A minibinder against a bacterial antibiotic biosynthesis monooxygenase

The surface this binder covers on the antibiotic biosynthesis monooxygenase takes in the side of a long helix, a patch of beta strand, a short second helix and a run of acidic loops. The binder is a helical protein of 69 residues. All structures here are models, and every effect on binding is calculated, not measured.

Target sequence: MIARIWRGRVHTEQAPEYVTYIERTGIAGYRETPGNLAAQMLIRDLGDGRTEVITLSWWESRESITAFAGDDIEQARYYPEDDEDLVDREATVTHYEVTTSSGAVPALPASGQQTEPSSAM

Starting binder: QKPLREYSKDELYEIARRLIEKIPSPAWRAILRRELETATKRELRFMIFYIRGNQPRAFREVMEELRQE

Modelled complex:
Amino acid sequence: MIARIWRGRVHTEQAPEYVTYIERTGIAGYRETPGNLAAQMLIRDLGDGRTEVITLSWWESRESITAFAGDDIEQARYYPEDDEDLVDREATVTHYEVTTSSGAVPALPASGQQTEPSSAM
Amino acid sequence: QKPLREYSKDELYEIARRLIEKIPSPAWRAILRRELETATKRELRFMIFYIRGNQPRAFREVMEELRQE
């Protein structure tokens, strides 16, 4: 099992719109690709007007990743940072062999789940 | 290369269209082709930003193809 991590930075005011857009384009693409096991988007406020965004995806094999994105595994090149919505000086994609696994990532709450005590924790 | 905000919507559309065609996943291409039909200028920048972070070589190839035209 392989973990694939896309990491980049966006202006903090644009992060909610960016995350929503990538969920319906990028995450949806993972979900529909054979060999994708799961995906999450993660954010972290960097405290300087930027927000770090991670797209974390889990794959059966390197072959399934290649079928998704090709063999383009080089580090992202330096790009102009003065996009009004985006900061992309150090965007990276990295891959990790998963050697140990425990538990499942809990599903995010839906509006109907907040009254279900049996689904707590 | 210039910031994505300095490209026109038509230029961003053509960049995105060419990038989508280099994506190996048929399912991902289908989703992105559908989104491309109604994408705003801002959404085109988001799409390109995400794809070029995933496939930086494909992005450089597309930009070089466009420069030669």
């Amino acid at each position: 099992m392989i973990a694939r991590i896309w990491r980049g930075r966006v202006h903090t005011e644009q992060a909610p719109e960016y995350v929503t857009y990538i969920e319906r384009t990028g995450i949806a693409g993972y979900r529909e690709t054979p060999g994708n096991l799961a995906a999450q988007m993660l954010i972290r406020d960097l405290g300087d007007g930027r927000t770090e965004v991670i797209t974390l995806s889990w794959w059966e094999s390197r072959e399934s990743i290649t079928a998704f994105a090709g063999d383009d595994i080089e580090q992202a090149r330096y790009y102009p940072e003065d996009d009004e919505d985006l900061v992309d000086r150090e965007a990276t994609v990295t891959h990790y062999e998963v050697t140990t696994s425990s538990g499942a990532v809990p599903a995010l709450p839906a509006s109907g789940q907040q009254t279900e005590p049996s689904s707590a924790m | 290369q210039k910031p994505l905000r300095e490209y026109s919507k038509d230029e961003l559309y053509e960049i995105a269209r060419r990038l989508i065609e280099k994506i190996p996943s048929p399912a991902w291409r289908a989703i992105l082709r559908r989104e491309l039909e109604t994408a705003t200028k801002r959404e085109l920048r988001f799409m390109i930003f995400y794809i070029r972070g995933n496939q930086p070589r494909a992005f450089r190839e597309v930009m070089e193809e466009l420069r030669q035209e």

Each mutant is built on the working design, meaning the best so far, and compared with it. Mutations are always in the binder, and the residues they touch belong to the target.

Mutant 1 has arginine in place of Lys2 and leucine in place of Ser25. Lys2 has no lasting contact, while Ser25 hydrogen-bonds to the target's Thr33, pairs its backbone with Ala67 and Phe68, and rests against Phe68. Predicted binding comes out weaker than for the working design. The mutant cannot be placed reliably on the target, so its contacts are unknown, though leucine may be too bulky for this close-fitting loop.

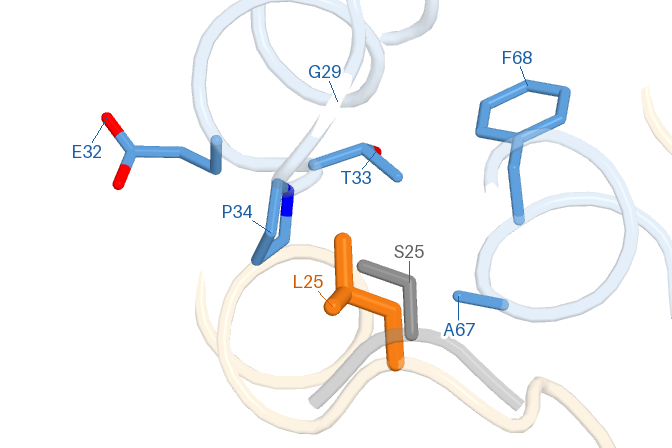
Leucine in place of Ser25 near the target's Thr33, Ala67 and Phe68, with the old side chain gray, the new one orange and target residues blue. Each close-up shows one of several predicted models, with close polar atoms joined by dashes; the description keeps to bonds found in a majority of the models.

Mutant 2 has lysine in place of Pro3, which only grazes Asp82, and tyrosine in place of Ser25, with its hydrogen bonds to Thr33, Ala67 and Phe68. The model suggests it may well bind less avidly. Lys3 forms a salt bridge with Asp83, and Tyr25 lies against Thr33, Pro34 and Phe68, but the serine's hydrogen bonds are gone. The binder's Pro56 and Arg57 also lose contacts with Asp72. A large ring may keep the loop from seating, and the starting design stays.

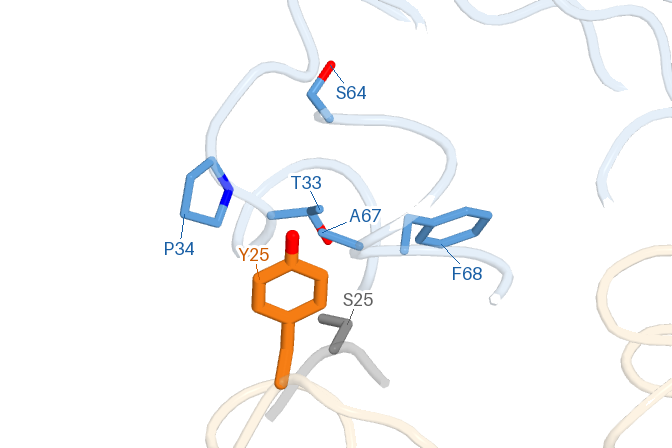
Tyrosine in place of Ser25, with the target's Thr33, Pro34, Ala67 and Phe68.

Mutant 3 has tyrosine in place of Trp28 and phenylalanine in place of Tyr50. Trp28, in the binder's second helix, hydrogen-bonds to the backbone of Thr25 and covers Gly29 and Phe68. Tyr50, in the third helix, sits among Trp6, Ile22 and Gly26, with hydrogen bonds to Tyr30 and, through backbone, to Trp6. Predicted binding goes up. Tyr28 gives up the bond to Thr25 but adds contact with Gly26. Phe50 trades the bond to Tyr30 for packing against Tyr30 and Thr55. This largely nonpolar pocket may prefer a ring with no hydroxyl to bury, although either mutation could contribute. Both enter the working design.

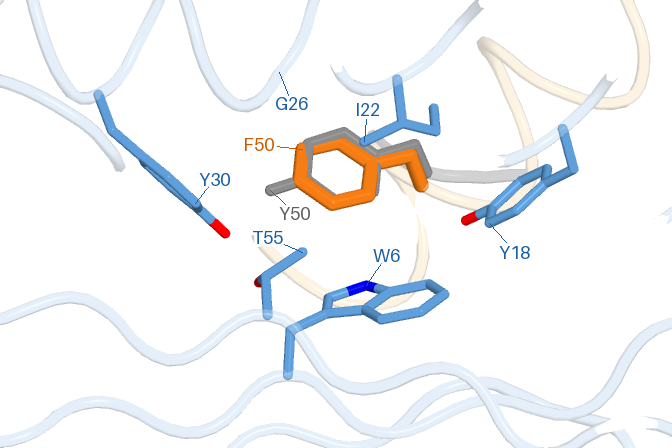
Phenylalanine in place of Tyr50, among the target's Trp6, Ile22, Gly26, Tyr30 and Thr55.

Mutant 4 has tryptophan in place of Gly53 and lysine in place of Pro56. Gly53 just brushes Trp6 and residues 91 to 93 of the target, and Pro56 leans on Ala76 at the start of the fourth helix. Of the two designs, the working one is by far the better predicted binder. Trp53 reaches Trp6 and Ala91, but the binder's Phe50 loses both its packing and its backbone bond with Trp6, and Lys56 hardly meets the target. The indole probably wedges the helix away, though losing the proline may also matter.

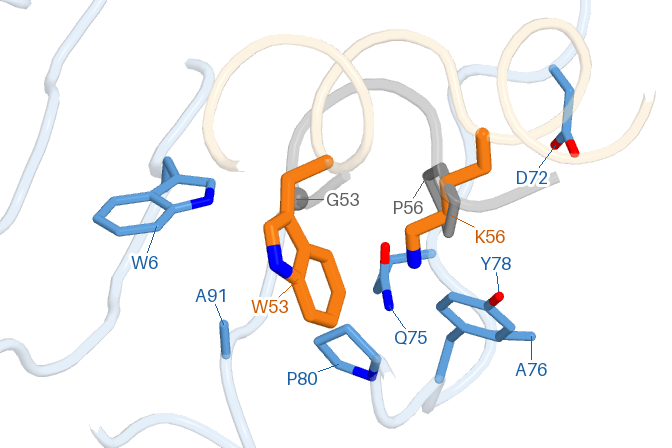
Tryptophan in place of Gly53 and lysine in place of Pro56, with the target's Trp6, Gln75, Ala76 and Ala91.

Mutant 5 has phenylalanine in place of Arg5, which skims Asp85, and arginine in place of Leu32, which lies against Thr25. Computed affinity is sharply reduced. Phe5 finds no steady partner. Arg32 keeps the Thr25 contact and adds a hydrogen bond, but the binder's Ser25 lets go of Thr33 and its Tyr28 of Gly26. A long, charged side chain may fit poorly between the helices, though the two mutations cannot be separated.

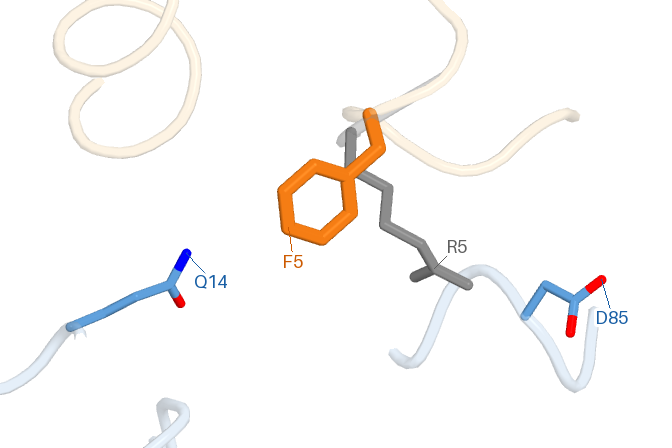
Phenylalanine in place of Arg5, with the target's Gln14 and Asp85.

Mutant 6 has tryptophan in place of Tyr28, which covers Gly26, Gly29 and Phe68, and phenylalanine in place of Leu36, which has no regular contact. Modelled binding comes out about equal, and the working design stands. Trp28 regains its bond to the Thr25 backbone and leaves Gly26, while Phe36 stays clear of the target. The glycines leave a flat patch that seems to accept either ring, which hints that Phe50 supplied the gain in mutant 3.

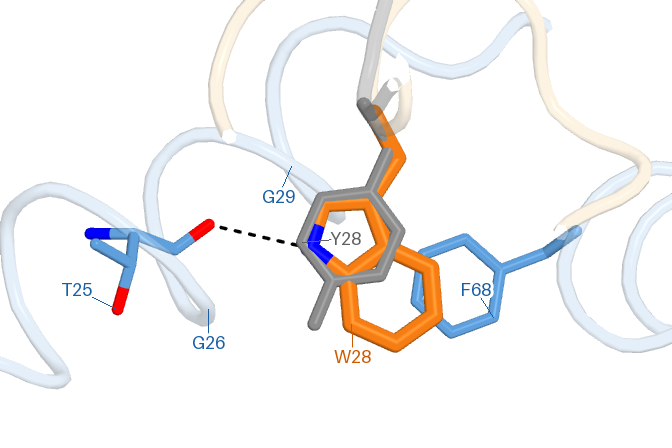
Tryptophan in place of Tyr28, with the target's Thr25, Gly26, Gly29 and Phe68.

Mutant 7 has tryptophan in place of Tyr28 again, over the same glycines and Phe68, and asparagine in place of Gln55, a loop residue resting on Ala69. It is predicted to bind much less avidly. Trp28 keeps all three of the tyrosine's contacts, while Asn55 hydrogen-bonds to the Ala69 backbone but no longer packs there. Since tryptophan was tolerated in mutant 6, the shorter amide is the likelier cause, although so small a change in contacts hardly explains the size of the drop.

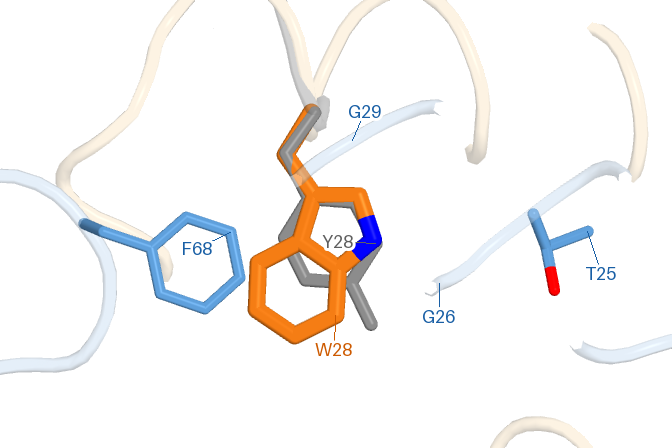
Tryptophan in place of Tyr28, beside the target's Gly26, Gly29 and Phe68.

Mutant 8 has valine in place of Phe50 and tyrosine in place of Arg57. Phe50 fills the pocket of Trp6, Ile22, Gly26, Tyr30 and Thr55, and Arg57 makes a backbone hydrogen bond to Asp72. Computed binding falls steeply. Val50 touches only Tyr18. Tyr57 lies along Asp72 and hydrogen-bonds to Gln75 and Arg77, but such loop contacts probably cannot make up for an emptied hydrophobic pocket.

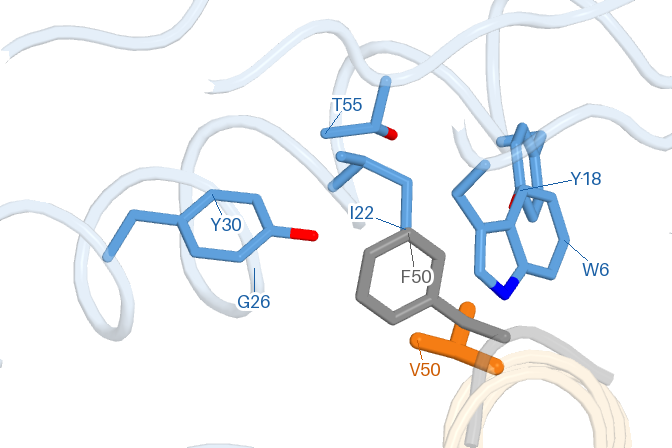
Valine in place of Phe50, with the target's Trp6, Tyr18, Ile22 and Tyr30.

Mutant 9 has lysine in place of Glu35 and isoleucine in place of Phe50. Glu35 lies against Arg24 and Thr25 and forms a salt bridge with the arginine, while Phe50 occupies the pocket beside Trp6. The working design is the better predicted binder by a wide margin. No trustworthy model of the complex emerges. Lysine would face a like charge and isoleucine would probably underfill the pocket, so either could be responsible.

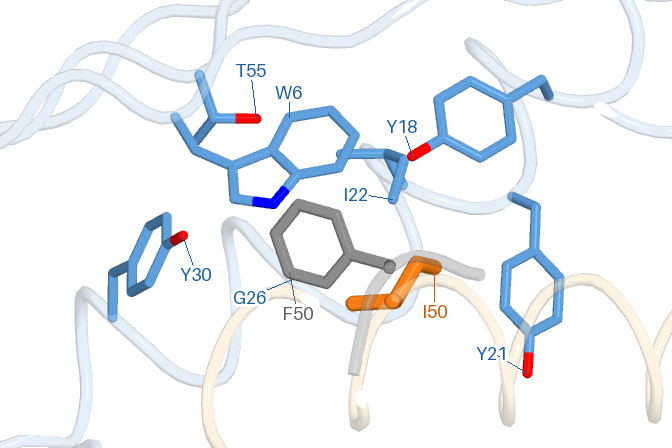
Isoleucine in place of Phe50, with the target's Trp6, Ile22, Tyr30 and Thr55.

Mutant 10 has valine in place of Phe49, whose ring touches Trp6, Gly8, Tyr18 and Ala91, and glycine in place of Arg57, with its backbone bond to Asp72. Expected affinity is reduced. Val49 meets only Leu86 and Asp88, and Gly57 has no steady contact. Valine seems too short to reach the target's aromatic rings, and glycine may also loosen the fourth helix.

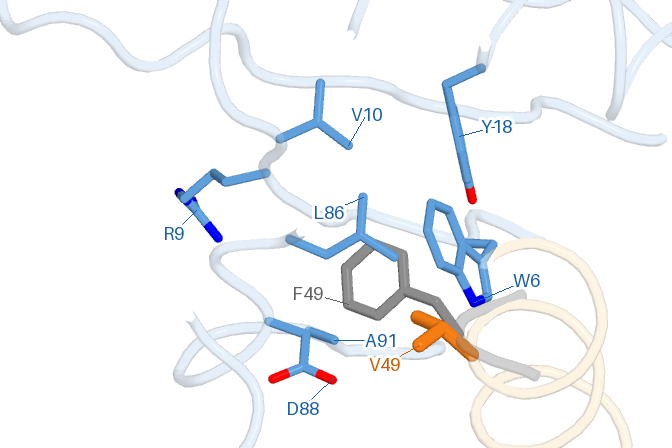
Valine in place of Phe49, with the target's Trp6, Tyr18, Leu86 and Asp88.

Mutant 11 has aspartate in place of Glu43 and isoleucine in place of Phe49. Glu43 rests on Tyr21 and pairs with Arg24, and Phe49 spans Trp6, Gly8, Tyr18 and Ala91. Binding comes out weaker in the prediction. Asp43 still touches Tyr21 but loses the salt bridge, and Ile49 keeps only Trp6. Both preserve the general chemistry while apparently lacking the reach.

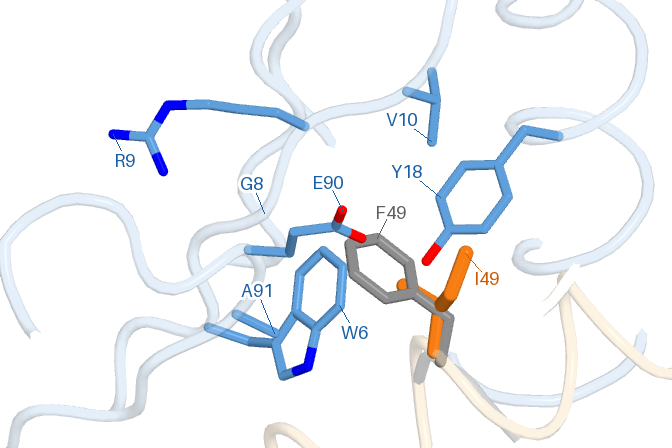
Isoleucine in place of Phe49, with the target's Trp6, Gly8, Tyr18 and Ala91.

Mutant 12 has lysine in place of Tyr28 and aspartate in place of Phe49, the rings that lie against Phe68 and against Trp6 and Tyr18, respectively. By the calculation, it may well bind far less avidly. Its position on the target is too uncertain for contacts to be read. Putting charges at two nonpolar sites would plausibly lose packing and add the cost of stripping away their water.

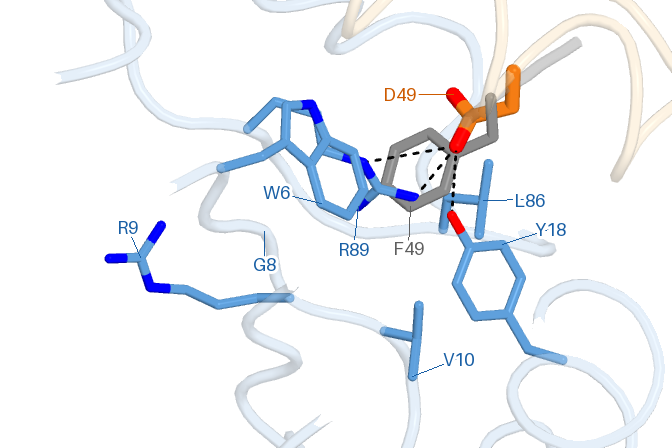
Aspartate in place of Phe49, with the target's Trp6, Val10, Tyr18 and Leu86.

Mutant 13 has serine in place of Arg5, which only skims Asp85, and glutamate in place of Asn54. At the end of the third helix, Asn54 hydrogen-bonds to the target's Arg4 through both backbone and side chain. Modelled binding rises. Glu54 keeps the backbone bond, forms a salt bridge with Arg4, lies against Trp6 and Tyr30, and hydrogen-bonds to Tyr30, which the binder's Phe50 no longer touches. Ser5 hydrogen-bonds to Asp83. A longer, negative side chain looks well suited to the arginine and the tyrosine hydroxyl, though the serine may share the credit. Both are carried forward.

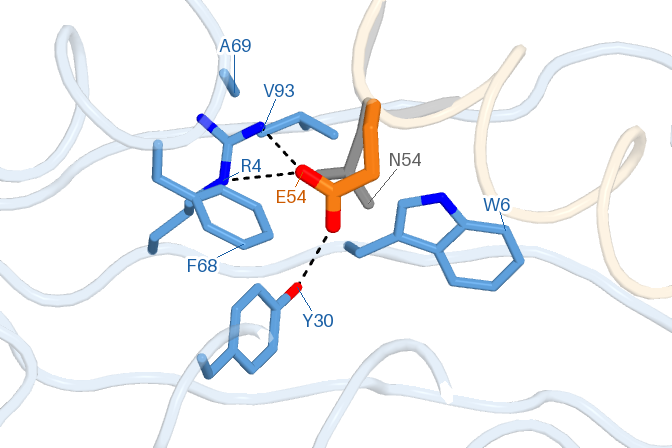
Glutamate in place of Asn54, with the target's Arg4, Trp6 and Tyr30.

Mutant 14 has alanine in place of Pro3, which now touches Pro80, and phenylalanine in place of Lys9, which has no lasting contact from the first helix. Neither the mutant nor the working design is clearly the better predicted binder, so nothing is adopted. Both new side chains stay off the target, suggesting that the Pro80 contact is worth little.

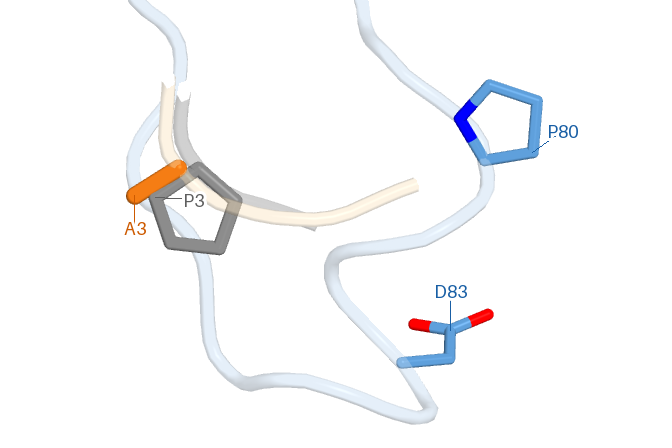
Alanine in place of Pro3, with the target's Pro80 and Asp83.

Mutant 15 has alanine in place of Ser25 and lysine in place of Arg42. Ser25 bonds to Thr33 and the Ala67 backbone and touches Phe68, while Arg42 forms salt bridges with Glu17 and Asp85. Predicted affinity is essentially unchanged, and the working design stays. Ala25 loses only the Thr33 bond. Lys42 keeps Glu17 and exchanges Asp85 for a hydrogen bond to Gln14. Set beside leucine and tyrosine, alanine suggests that small size matters more than the hydroxyl at position 25.

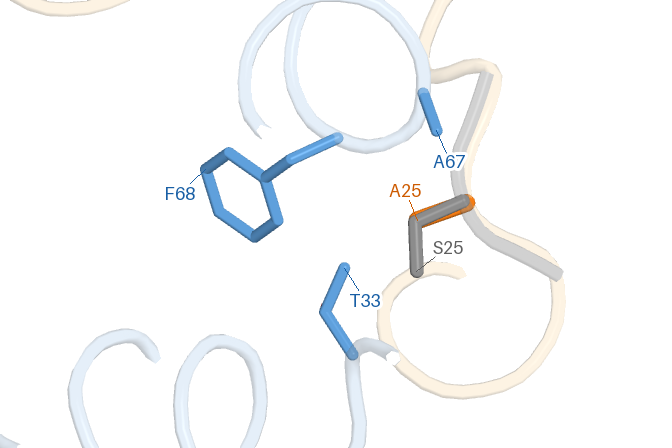
Alanine in place of Ser25, with the target's Thr33, Ala67 and Phe68.

Mutant 16 has tyrosine in place of Glu43, the partner of Tyr21 and Arg24, and tryptophan in place of Glu54, the partner of Arg4, Trp6 and Tyr30. Computed binding comes out far weaker. Tyr43 touches Tyr21 and hydrogen-bonds to Glu17, and Trp54 spreads over Arg4, Trp6, Phe68, Ala69 and Val93. Both salt bridges disappear, however, along with the hydrogen bonds at position 54. Added aromatic surface seems a poor substitute for pairing with these arginines.

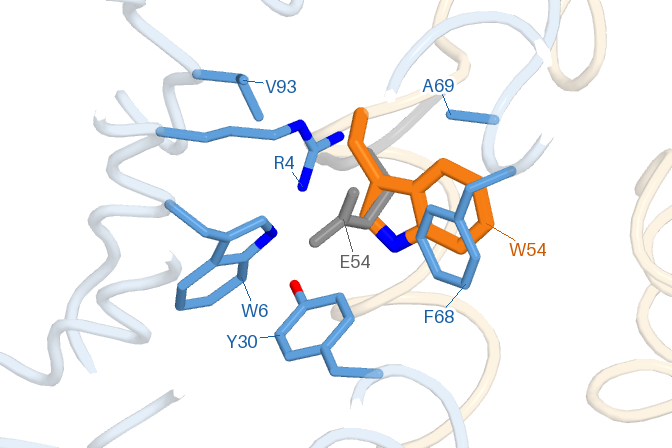
Tryptophan in place of Glu54, with the target's Arg4, Trp6, Tyr30 and Phe68.

The best design overall is mutant 13, which differs from the start by Ser5, Tyr28, Phe50 and Glu54. It is predicted to bind far better than the starting design, with a confidently modelled interface.

Final binder: QKPLSEYSKDELYEIARRLIEKIPSPAYRAILRRELETATKRELRFMIFFIRGEQPRAFREVMEELRQE

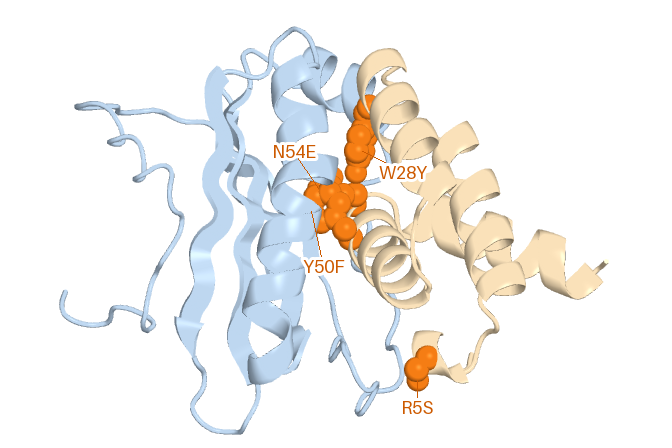
The final complex, with the target pale blue, the binder pale orange and the side chains that differ from the start as orange spheres.

The predictions favor an aromatic core on the binder's third helix, with phenylalanines at 49 and 50 around the target's Trp6. Phe46, never varied, extends this core over the target's Tyr18 and Tyr21. Binder position 28 takes tyrosine or tryptophan over the target's glycines and Phe68. Around this core, the models prefer glutamates at 35 and 43 facing the target's Arg24, another at 54 facing its Arg4 and Tyr30, and arginine or lysine at 42 facing its Glu17. They also favor serine or alanine at 25, and keeping the binder's Leu32, Gly53 and Gln55.

The changes to avoid, on these predictions, are bulk at 25 or 53, branched aliphatic residues at 49 or 50, charge at the nonpolar sites, and shortening or replacing the glutamates that meet the target's arginines. Since the mutations came in pairs, each preference is an inference from the overall pattern.